# Binding a nucleotidyl transferase domain, one side chain at a time

How does a small protein grip a surface that is greasy in one place and charged right next door? Our site offers leucines and a phenylalanine, then a stretch rich in arginine, lysine and glutamate, along with backbone groups in strands and loops. A binder has to cover the hydrocarbon while finding partners for the polar groups it takes out of water.

The target is a polymerase nucleotidyl transferase domain-containing protein from the Parcubacteria group, and the binder is a helical minibinder of 94 residues. Every structure and every effect on binding here is computed, and none is measured.

Here is the target sequence: MTTISEEKLKETVTPFLKEAGVIRSSLFGSYARGEANEASDVDILIEAPDGMTLFGLGRLKRLLENALGREVDILTYGGIDPKLEKYILKDLVPIF

And here is the starting binder: MSKKEEAIEDFRDELKVVFNNPGVKESPETLKKSAREEVKGFNDALKELGEELITEEEFKETLKQVYEKYKGRSPKIPELYELILEGIEEKFNQ

Computed backbone of the complex, before any changes:
């Protein structure tokens, strides 16, 4: 199993994120830092549209995992652990 | 895996995102409604395929398993757990 290129990752997830109404999105974590390996999750930070529910986020995760063939973590800005906020927001790589 | 087992794993995966985003503001009524809709959606899909349905106990056990893994990460998580549990129970009492 190999890492997904940033270009391929963005191409794959963007249609799903836009259809869900995501306002903006970024990579964070190992893919954003260029440190991803074959076991790395794909970490995506989103600004969700008004009316997105917690289970709506759950369904979005499943769609992205099916599209990418690997684990995806979705965070919203309100879901970021305050202790980690500076570190997550410091290394964002925009998807759109 | 059977179709029922796949559906249970899908529910488990959704719950991980739910408990990973405890800061999202969502009214108790909306969360309970969403939980009812999730239960209905999974079982409607299984029913359409002619597969065994997920029981109330199985939904609740799956919820408990994920909750136990996450419960110490935020004081909001026990509140989410209780509301989702209520939604599951409401759906099966309809």
């Amino acid at each position: 199993m190999t890492t997904i290129s940033e270009e391929k990752l963005k191409e794959t997830v963007t249609p799903f994120l836009k259809e869900a109404g995501v306002i903006r999105s970024s990579l964070f974590g190992s893919y954003a830092r260029g440190e991803a390996n074959e076991a790395s999750d794909v970490d995506i930070l989103i600004e969700a549209p008004d009316g997105m529910t917690l289970f709506g986020l759950g369904r979005l995760k499943r769609l992205l995992e099916n599209a990418l063939g690997r684990e995806v973590d979705i965070l919203t800005y309100g879901g970021i652990d305050p202790k980690l906020e500076k570190y997550i927001l410091k290394d964002l790589v925009p998807i759109f | 895996m059977s179709k029922k087992e796949e559906a249970i794993e899908d529910f488990r995966d959704e719950l991980k995102v739910v408990f990973n985003n405890p800061g999202v503001k969502e009214s108790p009524e909306t969360l309970k409604k969403s939980a009812r809709e999730e239960v209905k959606g999974f079982n409607d899909a299984l029913k359409e395929l002619g597969e065994e349905l997920i029981t109330e106990e199985e939904f609740k056990e799956t919820l408990k398993q994920v909750y136990e893994k996450y419960k110490g990460r935020s004081p909001k998580i026990p509140e989410l757990y209780e509301l989702i549990l209520e939604g599951i129970e409401e759906k099966f009492n309809q």

A script chooses the swaps. Each mutant is built on, and compared with, the best design so far, which we will call the template.

## Around the edges of the site

We begin with R to L at position 73, in the binder's third helix, where the arginine has no lasting contact with the target. The swap is predicted to be beneficial. The leucine makes no lasting contact either. Elsewhere, binder F42 now meets target R62, and binder V24 leaves target T76, but these changes do not clearly explain the gain. L73 joins the template.

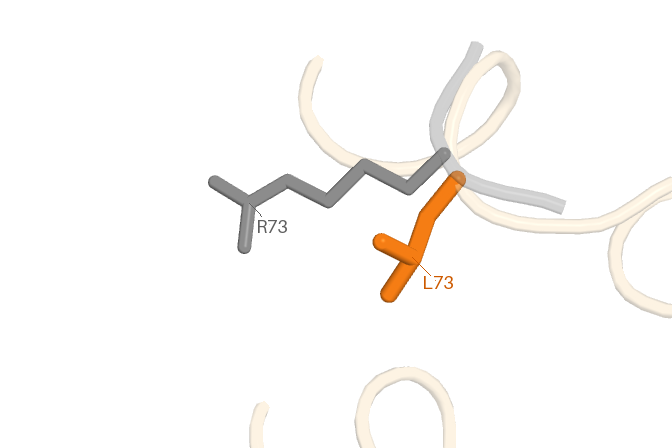
R to L at position 73, with the old side chain gray and the new one orange; target residues, blue in close-ups, are too distant to appear here. In every panel, a dashed line is a polar contact in that particular model; the text follows the consensus of the predictions, so the two can differ.

Next we pair N to M at position 20 with E to V at position 26. The asparagine only grazes target L75, while the glutamate rests against target T53 and L54 and hydrogen-bonds to the L54 backbone. Computed binding goes down sharply. The binder can no longer be placed reliably, so we have no new contacts to read. Valine's side chain cannot accept a hydrogen bond, which is one possible cause, though either swap could be responsible. We keep the template.

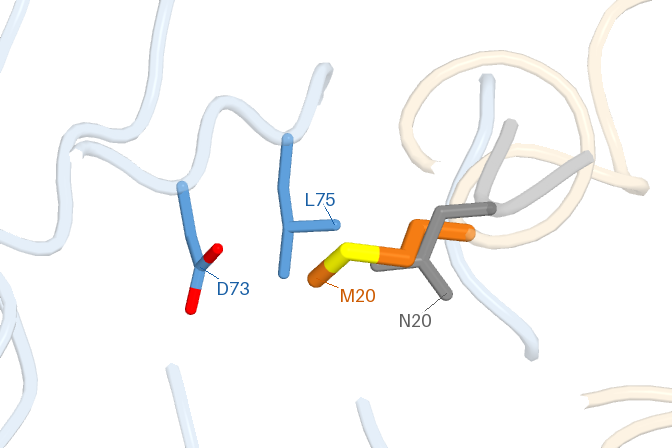
N to M at position 20, shown with target D73 and L75.

## The first helix against the target's helix

Now take E to G at position 14. This glutamate lies over target G58, R59 and R62, forming a salt bridge with R62. The swap is predicted to destabilize the complex severely, and we leave it behind. No trustworthy arrangement of the two proteins emerges. Glycine removes both the charge and the packing surface, and its flexibility probably weakens the helix too.

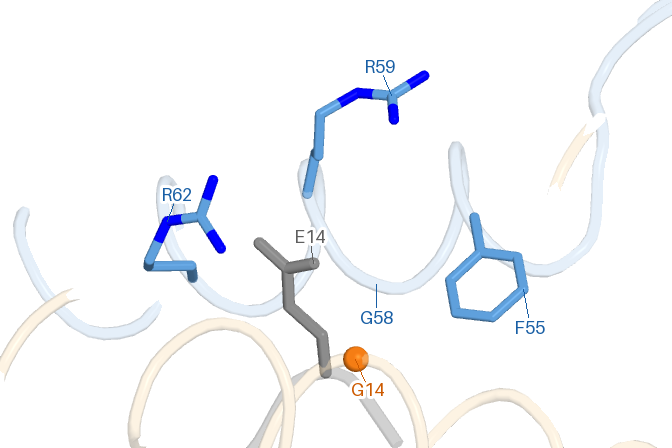
E to G at position 14, opposite target F55, G58, R59 and R62.

On the same helix come F to Y at position 11 and L to V at position 15. Both original residues press against target F55. This mutant is predicted to bind far more weakly and is dropped. The new side chains still reach F55, but binder D13 loses target K61, binder F42 loses target R62, and binder N21 loses a hydrogen bond to target T76. Perhaps the added hydroxyl or the shorter, branched valine changes how the helix sits.

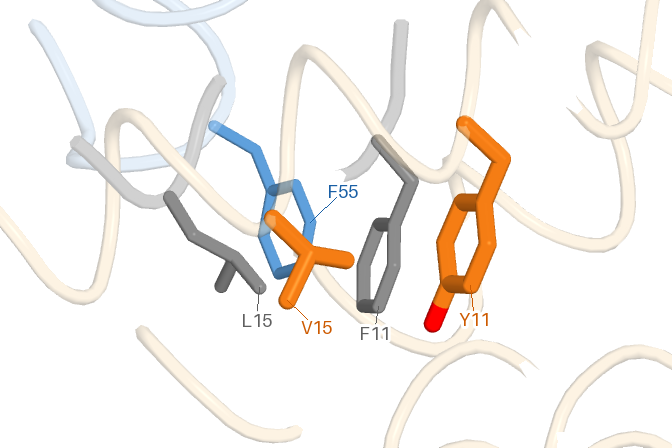
F to Y at position 11 and L to V at position 15, beside target F55.

## The loop after the first helix

What about G to N at position 23, together with V to E at position 24? The glycine just brushes target G78, and the valine leans on target L54. The pair is computed to be favorable. Binder N23 contacts target G79 and hydrogen-bonds to the backbone of target I80. Binder E24 keeps L54 and adds target T76, G78 and G79, with a hydrogen bond to T76 and a backbone-to-backbone one to G78.

These polar links plausibly outweigh the contacts lost between binder N21 and target L57 and between binder L80 and target L54. We cannot divide the credit, and both swaps go forward.

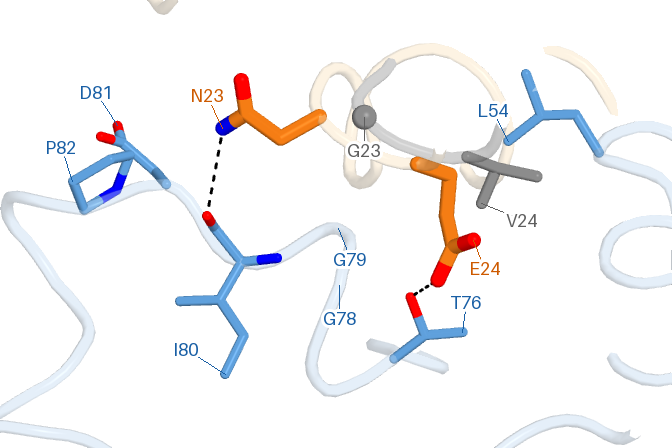
V to E at position 24 and G to N at position 23, with target residues including L54, T76, G78, G79 and I80.

The next mutant has E to Y at position 24 and K to E at position 91. The glutamate holds the contacts we just saw, while the lysine, on the fourth helix, has no regular partner on the target. Computed binding goes up. The tyrosine gives up the glutamate's hydrogen bonds but spreads across target A48, M52, T53, L54, L57 and T76, and it hydrogen-bonds to the M52 backbone.

A ring with a polar tip seems well suited to this largely nonpolar patch. Elsewhere, binder K16 gains a salt bridge to target E71, and binder A35 takes over from S34 against target F55. Binder E91 stays out of contact, although its charge could still contribute. The template takes both swaps.

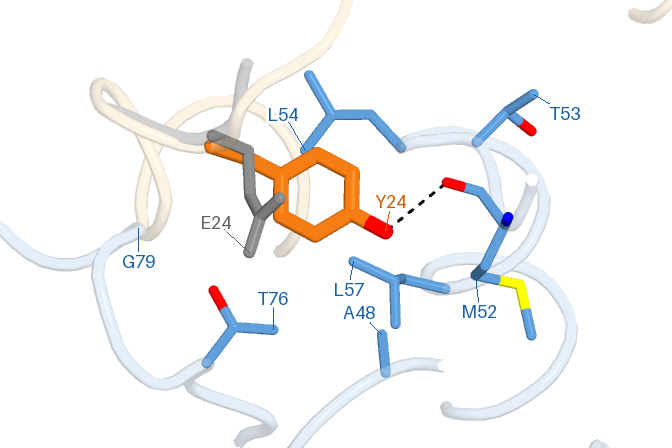
E to Y at position 24, among target A48, M52, T53, L54, L57, T76 and G79.

Consider E to K at position 26, on its own. This is the glutamate that touches target T53 and bonds to the backbone of target L54. The swap is predicted to be strongly deleterious, so the glutamate stays. Lysine makes only glancing contact with target G51 and M52, and the hydrogen bond is gone. A backbone NH needs an acceptor, which neither lysine nor the earlier valine offers in its side chain, so the same explanation could cover both mutants.

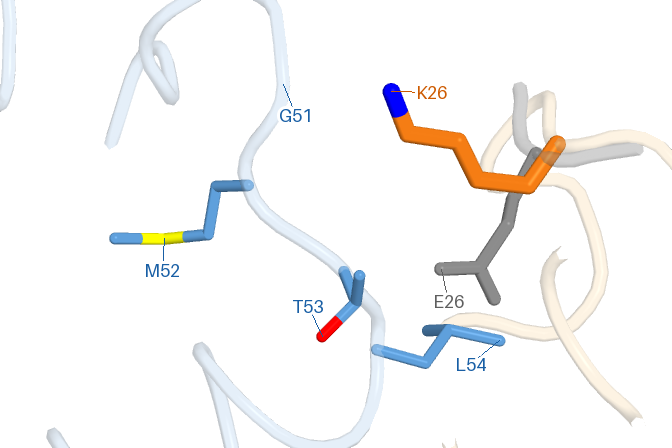
E to K at position 26, next to target G51, M52, T53 and L54.

Now we combine N to S at position 21 with E to L at position 38. The asparagine hydrogen-bonds to the backbone of target I74 and T76, and to the T76 side chain. The glutamate touches target F55 and forms a salt bridge with target R59. The result is computed to be highly unfavorable, and the template stands. With no dependable structure we can only infer: serine may be too short for the asparagine's bonds, and leucine cannot pair with a charge.

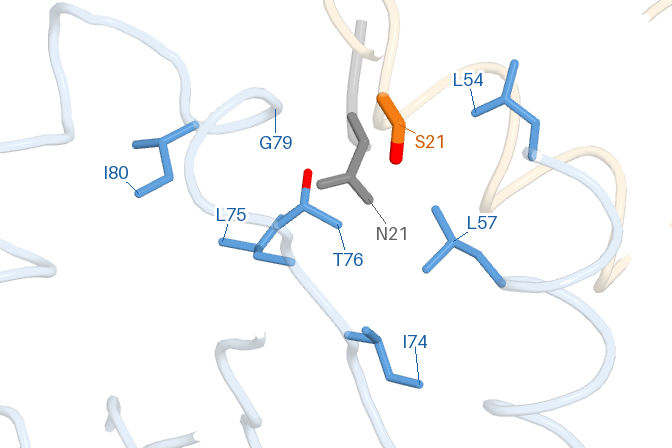
N to S at position 21, with target residues including I74, L75, T76 and G79.

## The rim and the loop's neighbors

In another binder loop we have S to A at position 74, where the serine skims target D81. This swap is predicted to be neutral. Alanine skims D81 in the same way, suggesting that the hydroxyl contributes little. The salt bridge from binder K16 to target E71 disappears at no evident cost. The template keeps its serine.

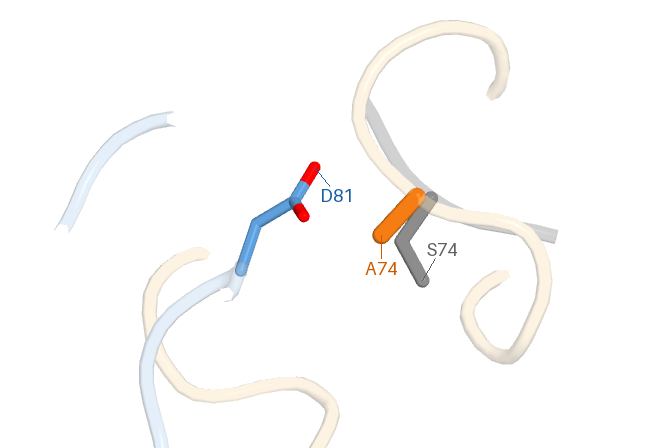
S to A at position 74, near target D81.

Then comes D to H at position 10 with Y to W at position 24. The aspartate forms a salt bridge with target R62, and the tyrosine covers the patch around target M52. Computed binding falls steeply, and neither swap is kept. Histidine hydrogen-bonds to R62 without the salt bridge. Tryptophan retains the bond to the M52 backbone but loses target T53 and L57, and binder D13 loses its salt bridge to target K61. Weaker charge pairing, a poorer ring fit or both could be at work.

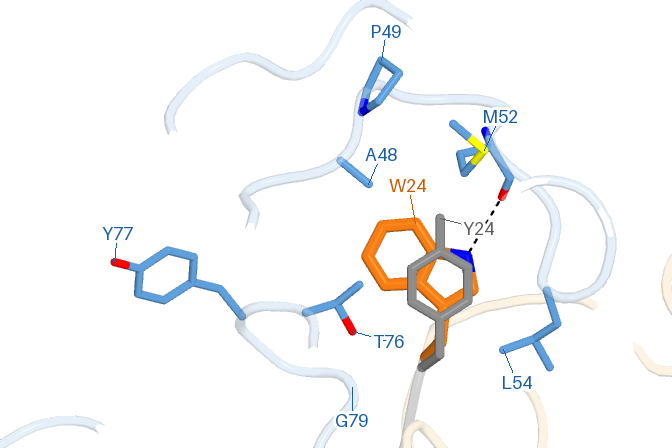
Y to W at position 24, with target residues including A48, M52, L54 and T76.

Try N to D at position 20 alongside L to F at position 73. In the present template, the asparagine rests on target L75 and the leucine lightly brushes target D81 and K83. Computed binding is essentially unchanged. Both replacements keep those contacts, although the aspartate sits near the like charge of target D73 and the bridge from binder K16 to target E71 drops out again. These positions appear to have some latitude, but the template stays as it is.

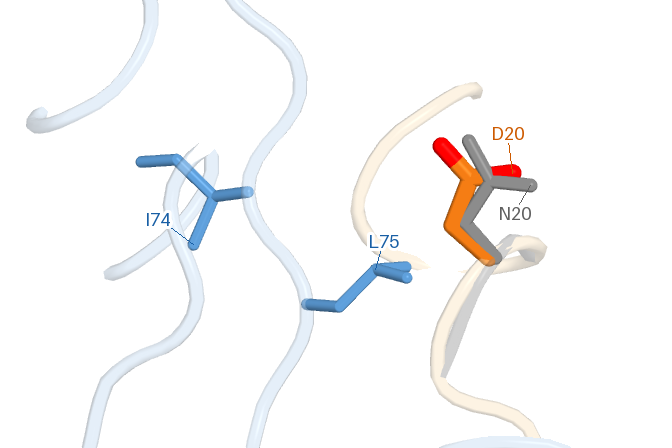
N to D at position 20, alongside target I74 and L75.

## The side chains around target F55

Here we make L to G at position 15 and I to V at position 84, changing residues that both touch target F55. The mutant is predicted to bind more weakly, and we set it aside. Valine still reaches the ring, whereas glycine does not, and binder E14 picks up a contact with it. Thinner hydrophobic cover is a likely reason, perhaps along with a less stable first helix.

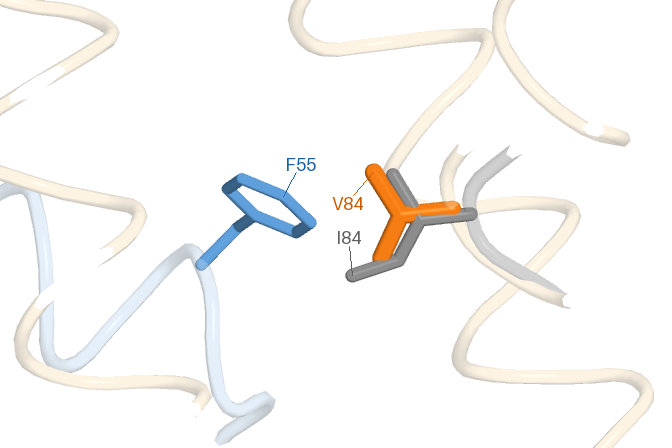
I to V at position 84, facing target F55.

Suppose we instead make L to W at position 15, with F to D at position 42. The leucine sits against target F55, and the phenylalanine is only marginally in touch with target R62. These swaps are predicted to destabilize the complex greatly and are not retained. Neither new residue holds a target contact. Binder F11 and V18 both lose F55, and binder V17 loses target K61. Tryptophan may crowd its neighbors, or aspartate may upset the binder's own packing.

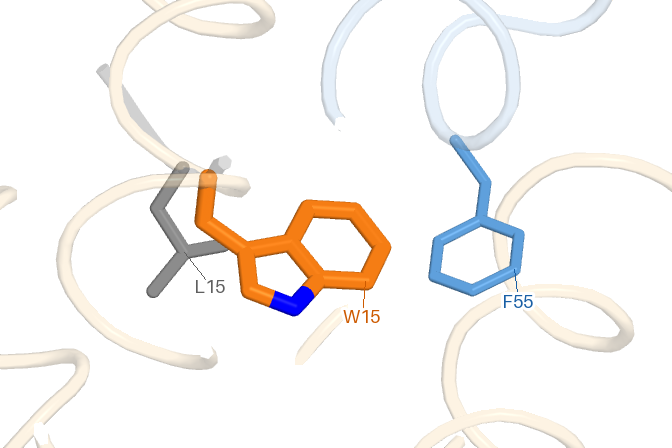
L to W at position 15, shown with target F55.

Another mutant carries K to Y at position 16 and L to W at position 31. The lysine pairs with target E71, and the leucine contacts target F55. Predicted binding is much weaker, so the template holds. Tyrosine finds no steady partner, and tryptophan contacts target L54 instead of F55. Binder E26 loses its packing against L54, and binder D13 lets go of target K61. Since the E71 bridge also vanishes in neutral mutants, suspicion leans toward bulk at position 31, though nothing isolates it.

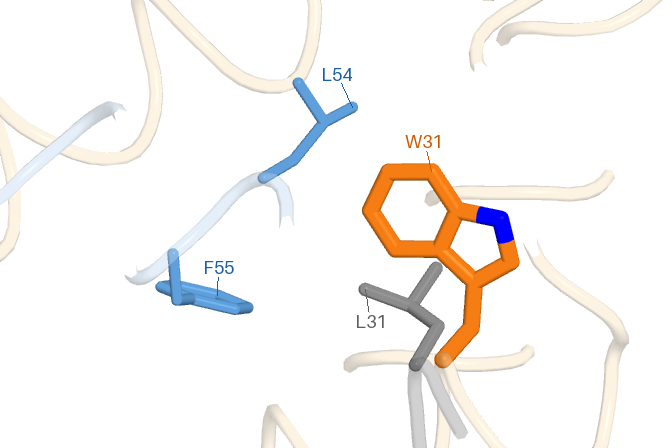
L to W at position 31, by target L54 and F55.

We return to F to Y at position 11, now with L to E at position 15, again replacing neighbors of target F55. This combination is predicted to be severely deleterious and is discarded. Tyrosine still touches the ring, glutamate does not, and the binder shifts on the target. Binder N23 loses its hydrogen bond to target I80, and binder Y24 loses target T53. A charge probably sits poorly in this greasy cluster, but both mutants with Y11 fare very badly, so its hydroxyl may share the blame.

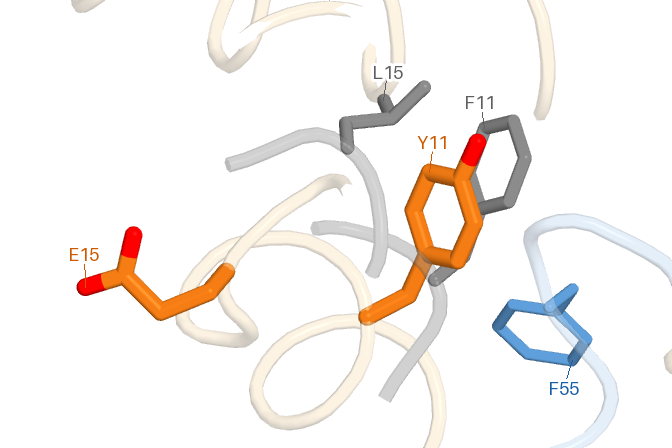
L to E at position 15 and F to Y at position 11 near target F55, with the old binder overlaid on the new pose.

## The surface beside target K61

Now look at D to H at position 13 and V to E at position 17. The aspartate forms a salt bridge with target K61, close to the like charges of target E65 and E71. The valine covers target L57, G58 and K61. The pair is computed to be very unfavorable, leaving the template unchanged.

Histidine makes only faint contact with K61 and E65. Glutamate keeps the valine's neighbors, but binder N20 loses target L75, and binder N21 loses its bond to the backbone of target I74. The cost may come from the missing K61 bridge, from burying a carboxylate against L57 and G58, or from both.

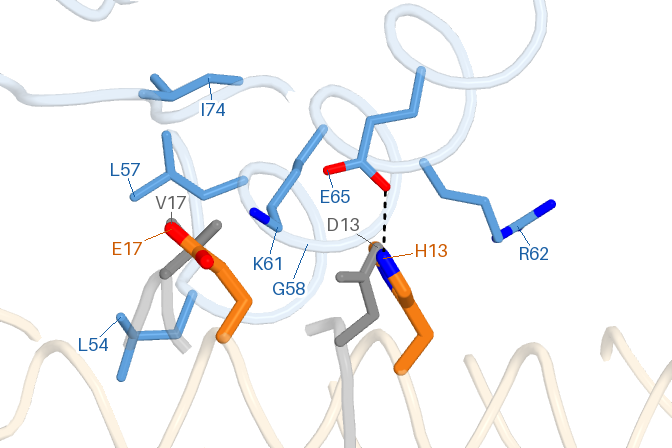
V to E at position 17 and D to H at position 13, with target residues including L57, G58, K61, R62 and E65.

## What this surface asks of a binder

The best design overall carries L73, N23, Y24 and E91, and it is predicted to bind far more tightly than the starting binder, with a confidently modelled interface.

Its sequence is: MSKKEEAIEDFRDELKVVFNNPNYKESPETLKKSAREEVKGFNDALKELGEELITEEEFKETLKQVYEKYKGLSPKIPELYELILEGIEEEFNQ

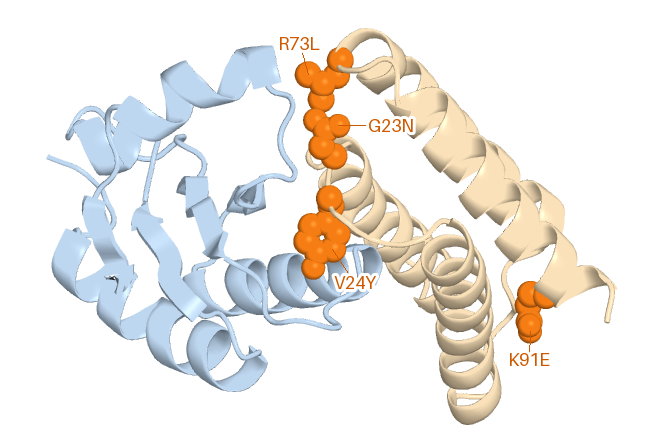
The whole final complex, with the target pale blue, the binder pale orange and the side chains that differ from the start as orange spheres.

The predictions favor a fitted hydrophobic cradle for target F55, built from binder F11, L15, V18, L31, A35 and I84, with nonpolar V17 alongside. Mutants that shrink, enlarge or add polarity to this group all lose computed binding, although each carries two swaps.

They also favor acids at binder positions 10, 13, 14 and 38, facing target R59, K61 and R62, with the most direct evidence for E14. In the binder's loop, they favor side chains that hydrogen-bond to the target's backbone: asparagines at 21 and 23, an acceptor such as glutamate at 26, and at 24 a tyrosine that also covers nonpolar surface. At binder position 73, leucine is preferred to arginine for reasons the contacts leave open, while position 74 and the bridge to target E71 seem forgiving.

What the predictions steer us away from is glycine on the first helix's binding face, charge or excess bulk around target F55, and a positive side chain at binder position 26.